# Mutating a nanobody against holo-[acyl-carrier-protein] synthase

The target is holo-[acyl-carrier-protein] synthase from Campylobacterota.

Target sequence: MVGIDITSIERIDRIFRQYGMDFLEHFLSAQEIKILESKNLNVASMAGFWAAKEACSKALGVGIGKDLSFLDIIISYTPKKAPLITLTQHKLEKFHINNLALSISHDGGFAIAIVIASFV

Starting nanobody, numbered sequentially rather than by an antibody scheme: EVKLVESGGGLVQPGGSLRLSCAASGFTVSLYHTGWYRQTPGKQRDLVADINVNGTLNYGDSVKGRFTISRDNTKNTVYLQMNSLKPEDTAVYYCARRYSFAGTKRFYWGQGTQVTVSS

A model of the two together, with the target as the first chain:
């Protein structure tokens, strides 16, 4: 199953300027926020994380809501700086996840993410 | 660990002035909504003044024109300058970091500092 999302960097910038860290804490864990802090809170990277979590929810056939929250979805990076995506253990079991693959790209004022899910 | 430590409270005569300080640690004040609240016994904590991430200032009606909120980002500190103090300004004053996004509101409170205005 494949999910895709496109997110305006300008829209994310406006939300971040209005709400600051409250916005980030809404959809990111402390560890994910530390990743963004290492990138000097780059707004394009914020938009990439948002798009990745939205794309993940689409790949699972749901939206962000009762069945899957933003904080159930966990983004990290390999030592070679490739993005990784997973879920909390409870949600991996609930959705019967075998593997999740993530790619993120930025261009033209947008962030785009694709998530490919395989099931057991 | 998020900490907020208020200081500068005390006893003052009507018409006097005080400056409250809120030293913050564990977070950067310019990236969060912060403010001052006050409480008299048996009542809820009321907004005195806040400063939003975007720099917008808000004041309670009873203090507008007399109180000024500010912050010093180099000291990670929020201030409340209180002028023309009245007996009705007597309360415990709390510094707070406010979370408010997507319909959720939470506060992280300091311990409070007593301000007493009497002759």
């Amino acid at each position: 199953m494949v999910g895709i999302d496109i997110t305006s960097i300008e829209r994310i910038d406006r939300i971040f300027r209005q709400y600051g860290m409250d916005f980030l804490e809404h959809f990111l864990s402390a560890q994910e926020i530390k990743i963004l802090e290492s990138k000097n809170l780059n707004v394009a990277s914020m938009a990439g994380f948002w798009a990745a979590k939205e794309a993940c929810s689409k790949a699972l056939g749901v939206g962000i809501g009762k069945d899957l929250s933003f904080l159930d979805i966990i983004i990290s990076y390999t030592p070679k700086k490739a993005p990784l995506i997973t879920l909390t253990q409870h949600k991996l079991e609930k959705f019967h996840i075998n593997n999740l693959a993530l790619s993120i790209s930025h261009d033209g004022g947008f962030a785009i993410a694709i998530v490919i899910a395989s099931f057991v | 660990e998020v900490k907020l430590v208020e200081s500068g409270g005390g006893l003052v005569q009507p018409g006097g002035s005080l400056r409250l300080s809120c030293a913050a640690s564990g977070f950067t004040v310019s990236l969060y909504h912060t403010g001052w609240y006050r409480q008299t016994p048996g009542k809820q904590r009321d907004l005195v003044a806040d400063i939003n991430v975007n720099g917008t200032l808000n004041y309670g009606d009873s203090v507008k024109g007399r109180f000024t909120i500010s912050r010093d980002n180099t000291k990670n500190t929020v201030y409340l300058q209180m002028n023309s103090l009245k007996p009705e300004d007597t309360a415990v004053y709390y510094c707070a970091r406010r979370y408010s996004f997507a319909g959720t509101k939470r506060f992280y409170w300091g311990q409070g500092t007593q301000v007493t205005v009497s002759s």

All structures here are computed, so every effect on binding is a prediction and not a measurement.

1. Y99->V, in CDR3 of the starting nanobody, ranks far worse. The tyrosine rests against target D22, whereas the valine variant has no reliable modelled placement on the target. A short, branched side chain probably cannot cover the surface that the ring reaches. The starting design remains the current lead.

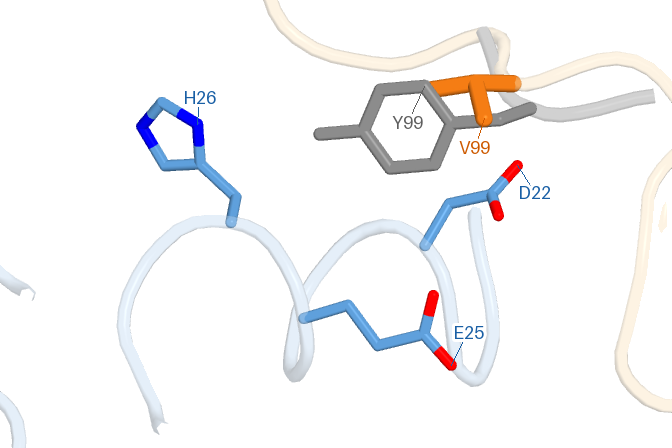
Y99->V, with the old side chain in gray, the new one in orange and target D22, E25 and H26 in blue. These views use one predicted model apiece and draw its polar contacts as dashes; only those that persist from model to model count as bonds in the text.

2. H33->L, in CDR1, makes the modelled interaction much weaker and is set aside. The histidine only grazes target Q18, Y19 and D22, yet with leucine the complex becomes uncertain. Such light contacts do not explain so large a drop.

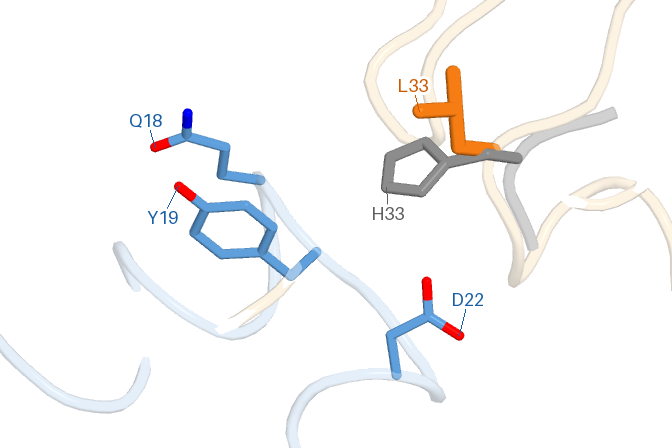
H33->L beside target Q18, Y19 and D22.

3. F101->E, in CDR3, is expected to reduce affinity. The phenylalanine lies against target I15, Y19, D22, F23 and H26, while glutamate finds no lasting contact, plausibly because a negative charge suits neither the hydrophobic residues nor D22. Binder R98 gains a salt bridge to target D22, but binder Y99 loses its packing there, S100 its backbone hydrogen bond to the same residue, and Y32 its hydrogen bond to target E25. Phenylalanine stays.

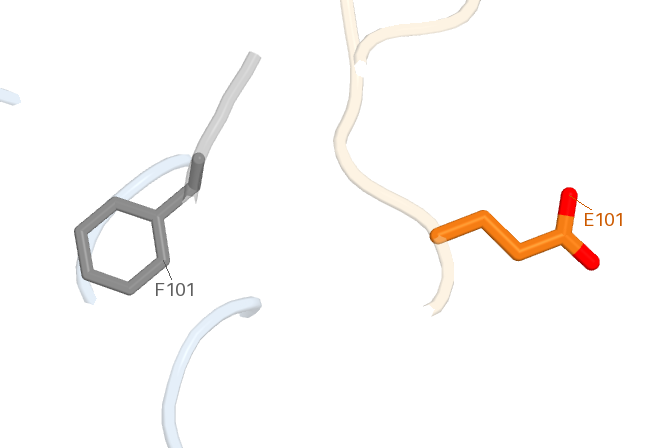
F101->E, with the old binder superimposed on the new pose and no target residue near enough to draw.

4. With L31->M, in CDR1, the modelled interaction gets weaker. Both residues touch target M21 and form a backbone-to-backbone hydrogen bond with it, and methionine also reaches target F16. The added contact does not make a better design, perhaps because the more flexible chain costs more to hold in place. The current lead keeps leucine.

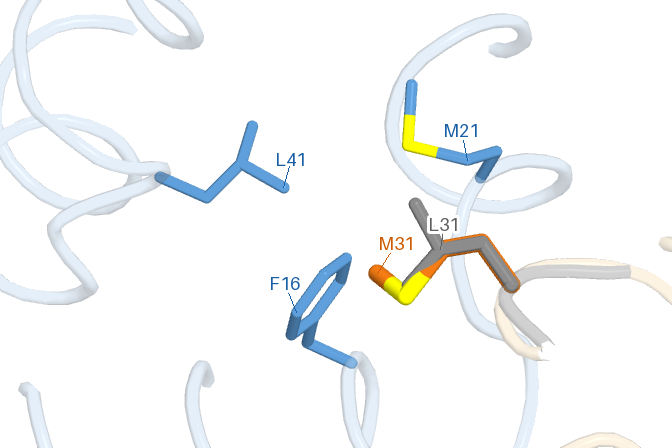
L31->M with target F16, M21 and L41.

5. F101->L ranks far below the current lead. The ring's contacts with target I15, Y19, D22, F23 and H26 give way to a complex that cannot be modelled with confidence. Since leucine is also hydrophobic, this suggests that the site needs the size or flat face of an aromatic ring.

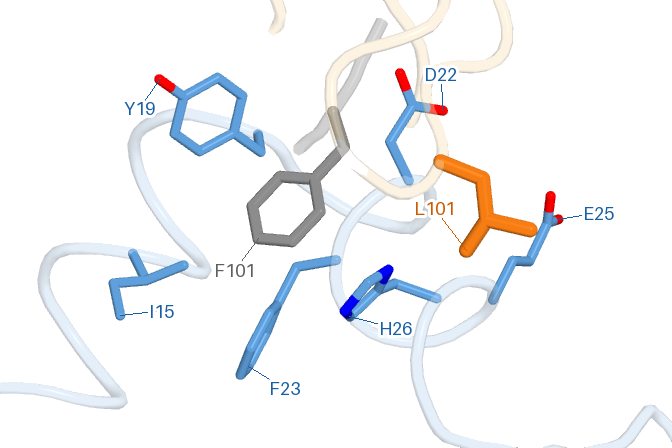
F101->L, overlaid on the earlier design's pose, with target I15, Y19, D22, F23, E25 and H26.

6. L57->T, in CDR2, is expected to reduce affinity and is not kept. Neither leucine nor the smaller, more polar threonine touches the target consistently, so the contacts offer no explanation.

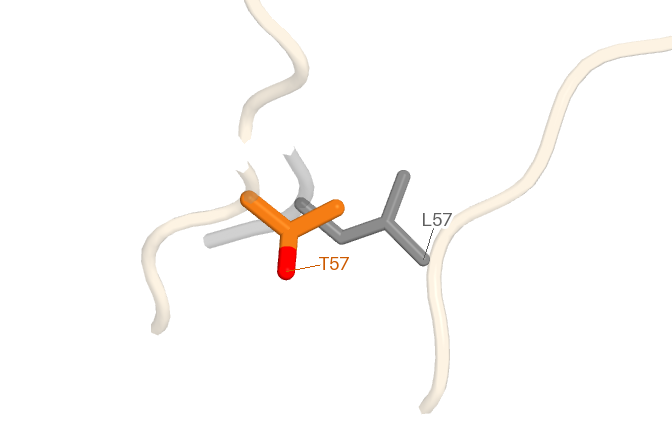
L57->T, with no target residue close enough to show.

7. F107->D, in CDR3, makes the modelled interaction much stronger. Neither residue has a stable contact with the target, but binder S100 gains a further hydrogen bond to target D22. The effect is presumably indirect: replacing a large hydrophobic ring with a small charged group may change how CDR3 sits. This variant becomes the current lead.

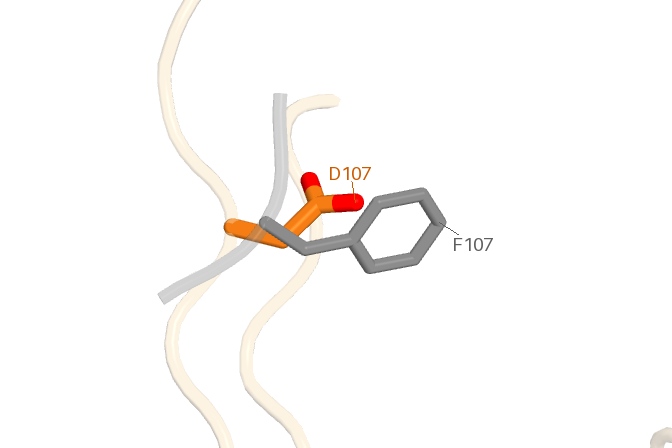
F107->D, with no target residue within drawing distance.

8. V53->A, in CDR2, ranks far worse than the new lead. Valine fits against target Y19 and G20, whereas alanine only skims the stretch from R17 to G20. Glycine has no side chain, so the binder probably has to supply the bulk for a close fit here, and a lone methyl group falls short.

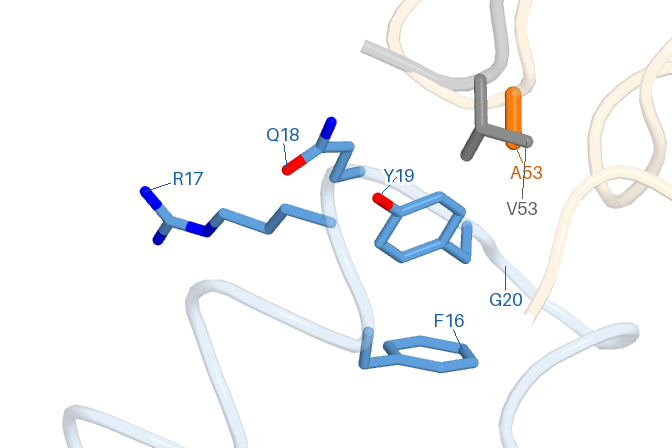
V53->A next to target F16, R17, Q18, Y19 and G20.

9. V53->Y is expected to reduce affinity sharply. Valine's fit against target Y19 and G20 is replaced by no dependable binding arrangement. Taken with the alanine result, this suggests a narrow size preference, with tyrosine too bulky for the space. Valine is retained.

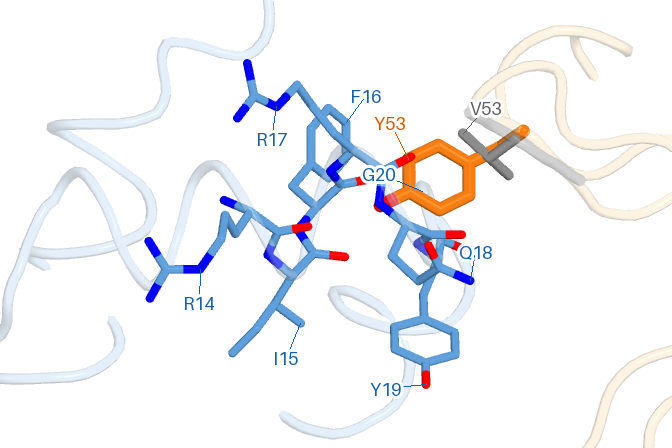
V53->Y, overlaid on the earlier design's pose, with target residues R14 through G20.

10. H33->L, now made alongside D107, is expected to enhance affinity greatly. In the current lead the histidine has no persistent target contact, while leucine settles against target Y19, a good match of aliphatic side chain and aromatic ring. The interface also shifts: binder Y32 gains packing against target D22 and E25, and binder N52 against target Q18. In exchange, binder S100 gives up its hydrogen bonds to target D22, and binder F101 leaves target Y19. The same mutation ranks far worse in variant 2, where the only difference is F107, so its value depends on the surrounding sequence. The current lead is now H33->L/F107->D.

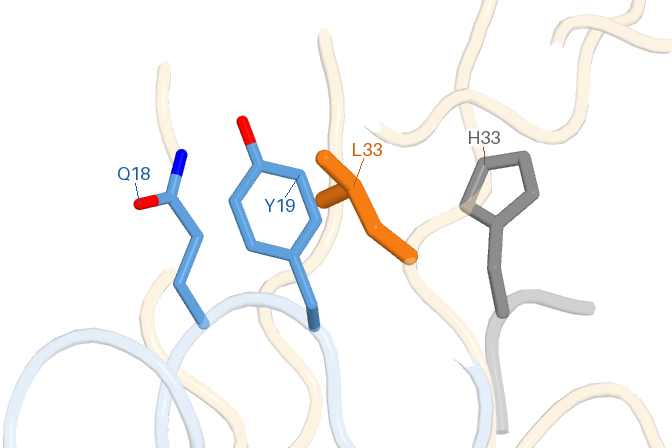
H33->L beside target Q18 and Y19.

11. N52->A, in CDR2, leaves the modelled interaction essentially unchanged. Alanine sits against target Q18 as asparagine does, which suggests that the amide group adds little. The current lead keeps asparagine.

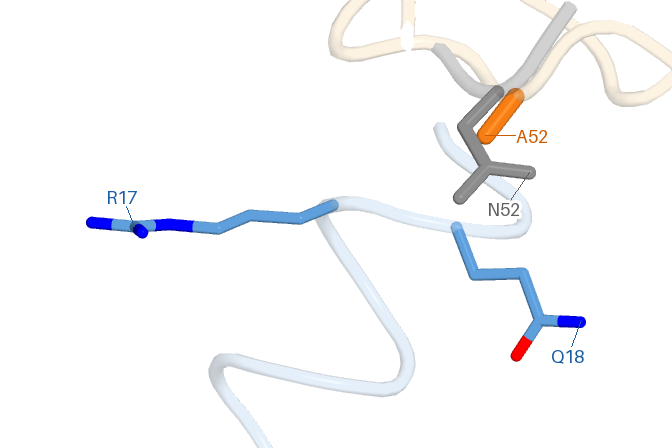
N52->A with target R17 and Q18.

12. F101->Q makes the modelled interaction far weaker. In the current lead the ring nestles among target R11, I15, F23 and W50, but with glutamine no trustworthy complex emerges. A flexible, polar amide is probably a poor partner for this largely hydrophobic patch, even though it carries no charge.

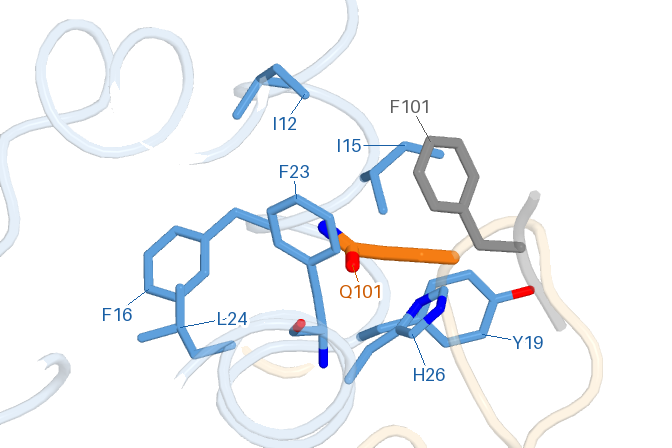
F101->Q, overlaid on the earlier design's pose, with target I12, I15, F16, Y19, F23, L24 and H26.

13. Y32->L, in CDR1, ranks much worse than the current lead. Tyrosine lies across target M21, D22 and E25 and hydrogen bonds to E25, while the leucine variant cannot be placed reliably. Leucine lacks both the ring and the hydroxyl, and either loss could be responsible.

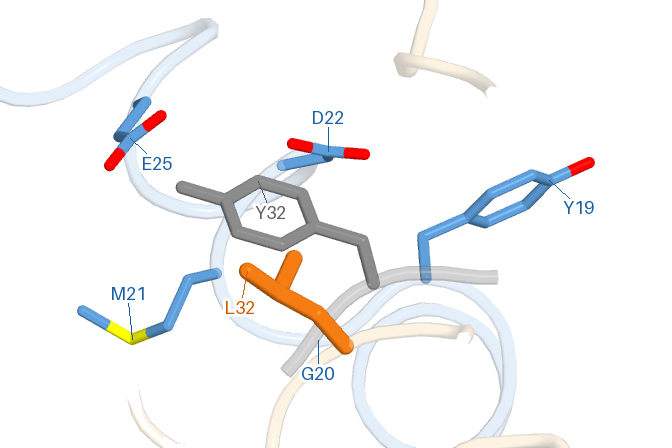
Y32->L near target Y19, G20, M21, D22 and E25.

14. Y99->R is expected to reduce affinity substantially. In the current lead the tyrosine contacts target Y19, D22, F23 and H26 and hydrogen bonds to H26. Arginine merely brushes D22, despite their opposite charges. Binder S100 regains its hydrogen bonds to target D22 and binder F101 returns to target Y19, but binder Y32 loses its packing against target D22 and E25, and binder L33 against target Y19. Much of the shift seen in variant 10 is thus reversed, suggesting that Y99 helps hold that arrangement.

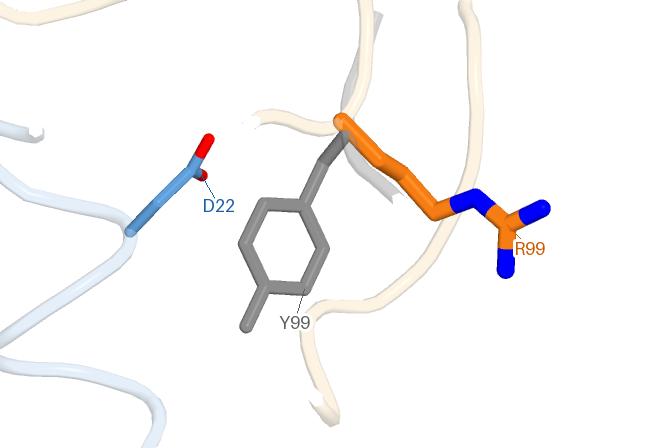
Y99->R and target D22, with the old binder superimposed on the new pose.

15. With Y99->W, the modelled interaction gets much weaker. Tryptophan still meets target Y19, D22, F23 and H26, but the hydrogen bond to H26 disappears, and binder F101 loses contact with target R11, F23 and W50. Aromatic character alone seems insufficient: the hydroxyl may matter, and the larger ring may dislodge F101. Tyrosine stays.

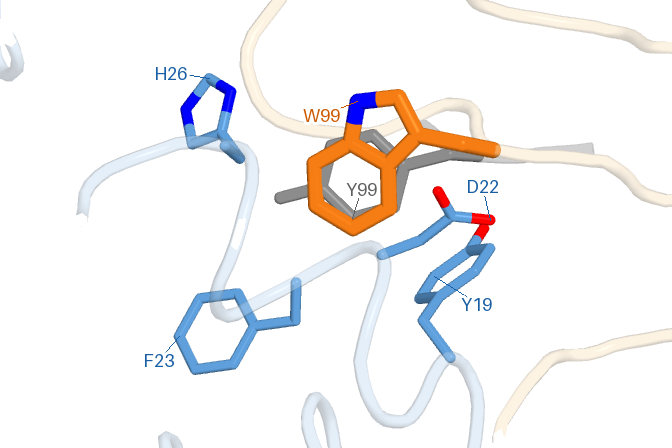
Y99->W among target Y19, D22, F23 and H26.

16. F101->E, this time alongside L33 and D107, ranks far worse. Phenylalanine engages target R11, I15, F23 and W50, whereas the glutamate variant has no well-defined binding mode. Any attraction to target R11 apparently fails to make up for the missing ring.

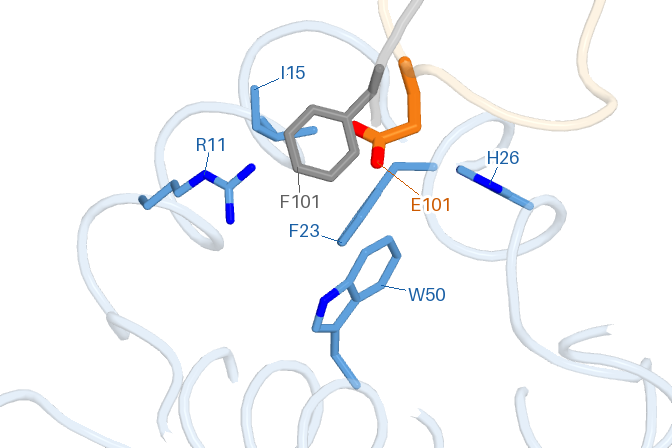
F101->E, overlaid on the earlier design's pose, with target R11, I15, F23, H26 and W50.

17. R97->H, in CDR3, is expected to reduce affinity by a wide margin. Arginine forms a salt bridge with target D22, and with histidine the nanobody's position on the target becomes uncertain. Histidine is shorter and mostly uncharged at neutral pH, so it probably cannot sustain that pairing. The current lead is unchanged.

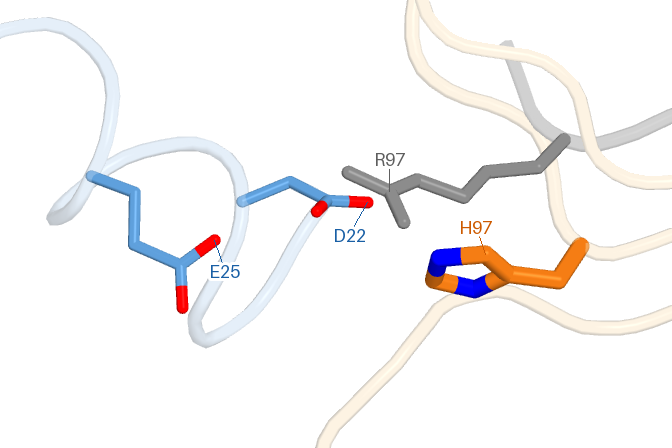
R97->H with target D22 and E25.

The best design overall is variant 10, H33->L/F107->D, which ranks far better than the starting nanobody and has a confidently predicted interface.

Final sequence: EVKLVESGGGLVQPGGSLRLSCAASGFTVSLYLTGWYRQTPGKQRDLVADINVNGTLNYGDSVKGRFTISRDNTKNTVYLQMNSLKPEDTAVYYCARRYSFAGTKRDYWGQGTQVTVSS

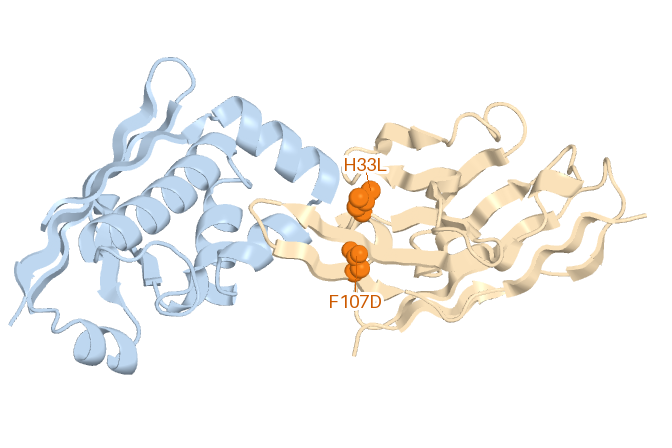
The whole final complex, with the target in pale blue, the binder in pale orange and the side chains from H33->L/F107->D as orange spheres.

The predictions favor a binder that covers the mostly helical target surface from R11 to H26, together with W50. In CDR3 they favor phenylalanine at 101 for the patch formed by target R11, I15, F23 and W50, tyrosine at 99 to pack against and hydrogen bond with target H26, and arginine at 97 to pair with target D22. Aspartate is preferred to phenylalanine at binder position 107, although it makes no steady contact.

In CDR1 they favor leucine at 31 against target M21, tyrosine at 32 with its hydrogen bond to target E25, and leucine at 33 against target Y19, the last only when binder D107 is present. In CDR2, a compact valine at 53 suits target Y19 and G20, while the backbones of binder V53 and N54 hydrogen bond to that of target R17. Binder position 52 tolerates alanine, and leucine ranks above threonine at 57.

The predictions argue against replacing the binder's aromatic residues at 32, 99 and 101, even with other hydrophobic side chains, and against shrinking or enlarging V53 or removing the charge at 97. They also disfavor trading a well-packed ring for a charged side chain simply because the target has an opposite charge nearby.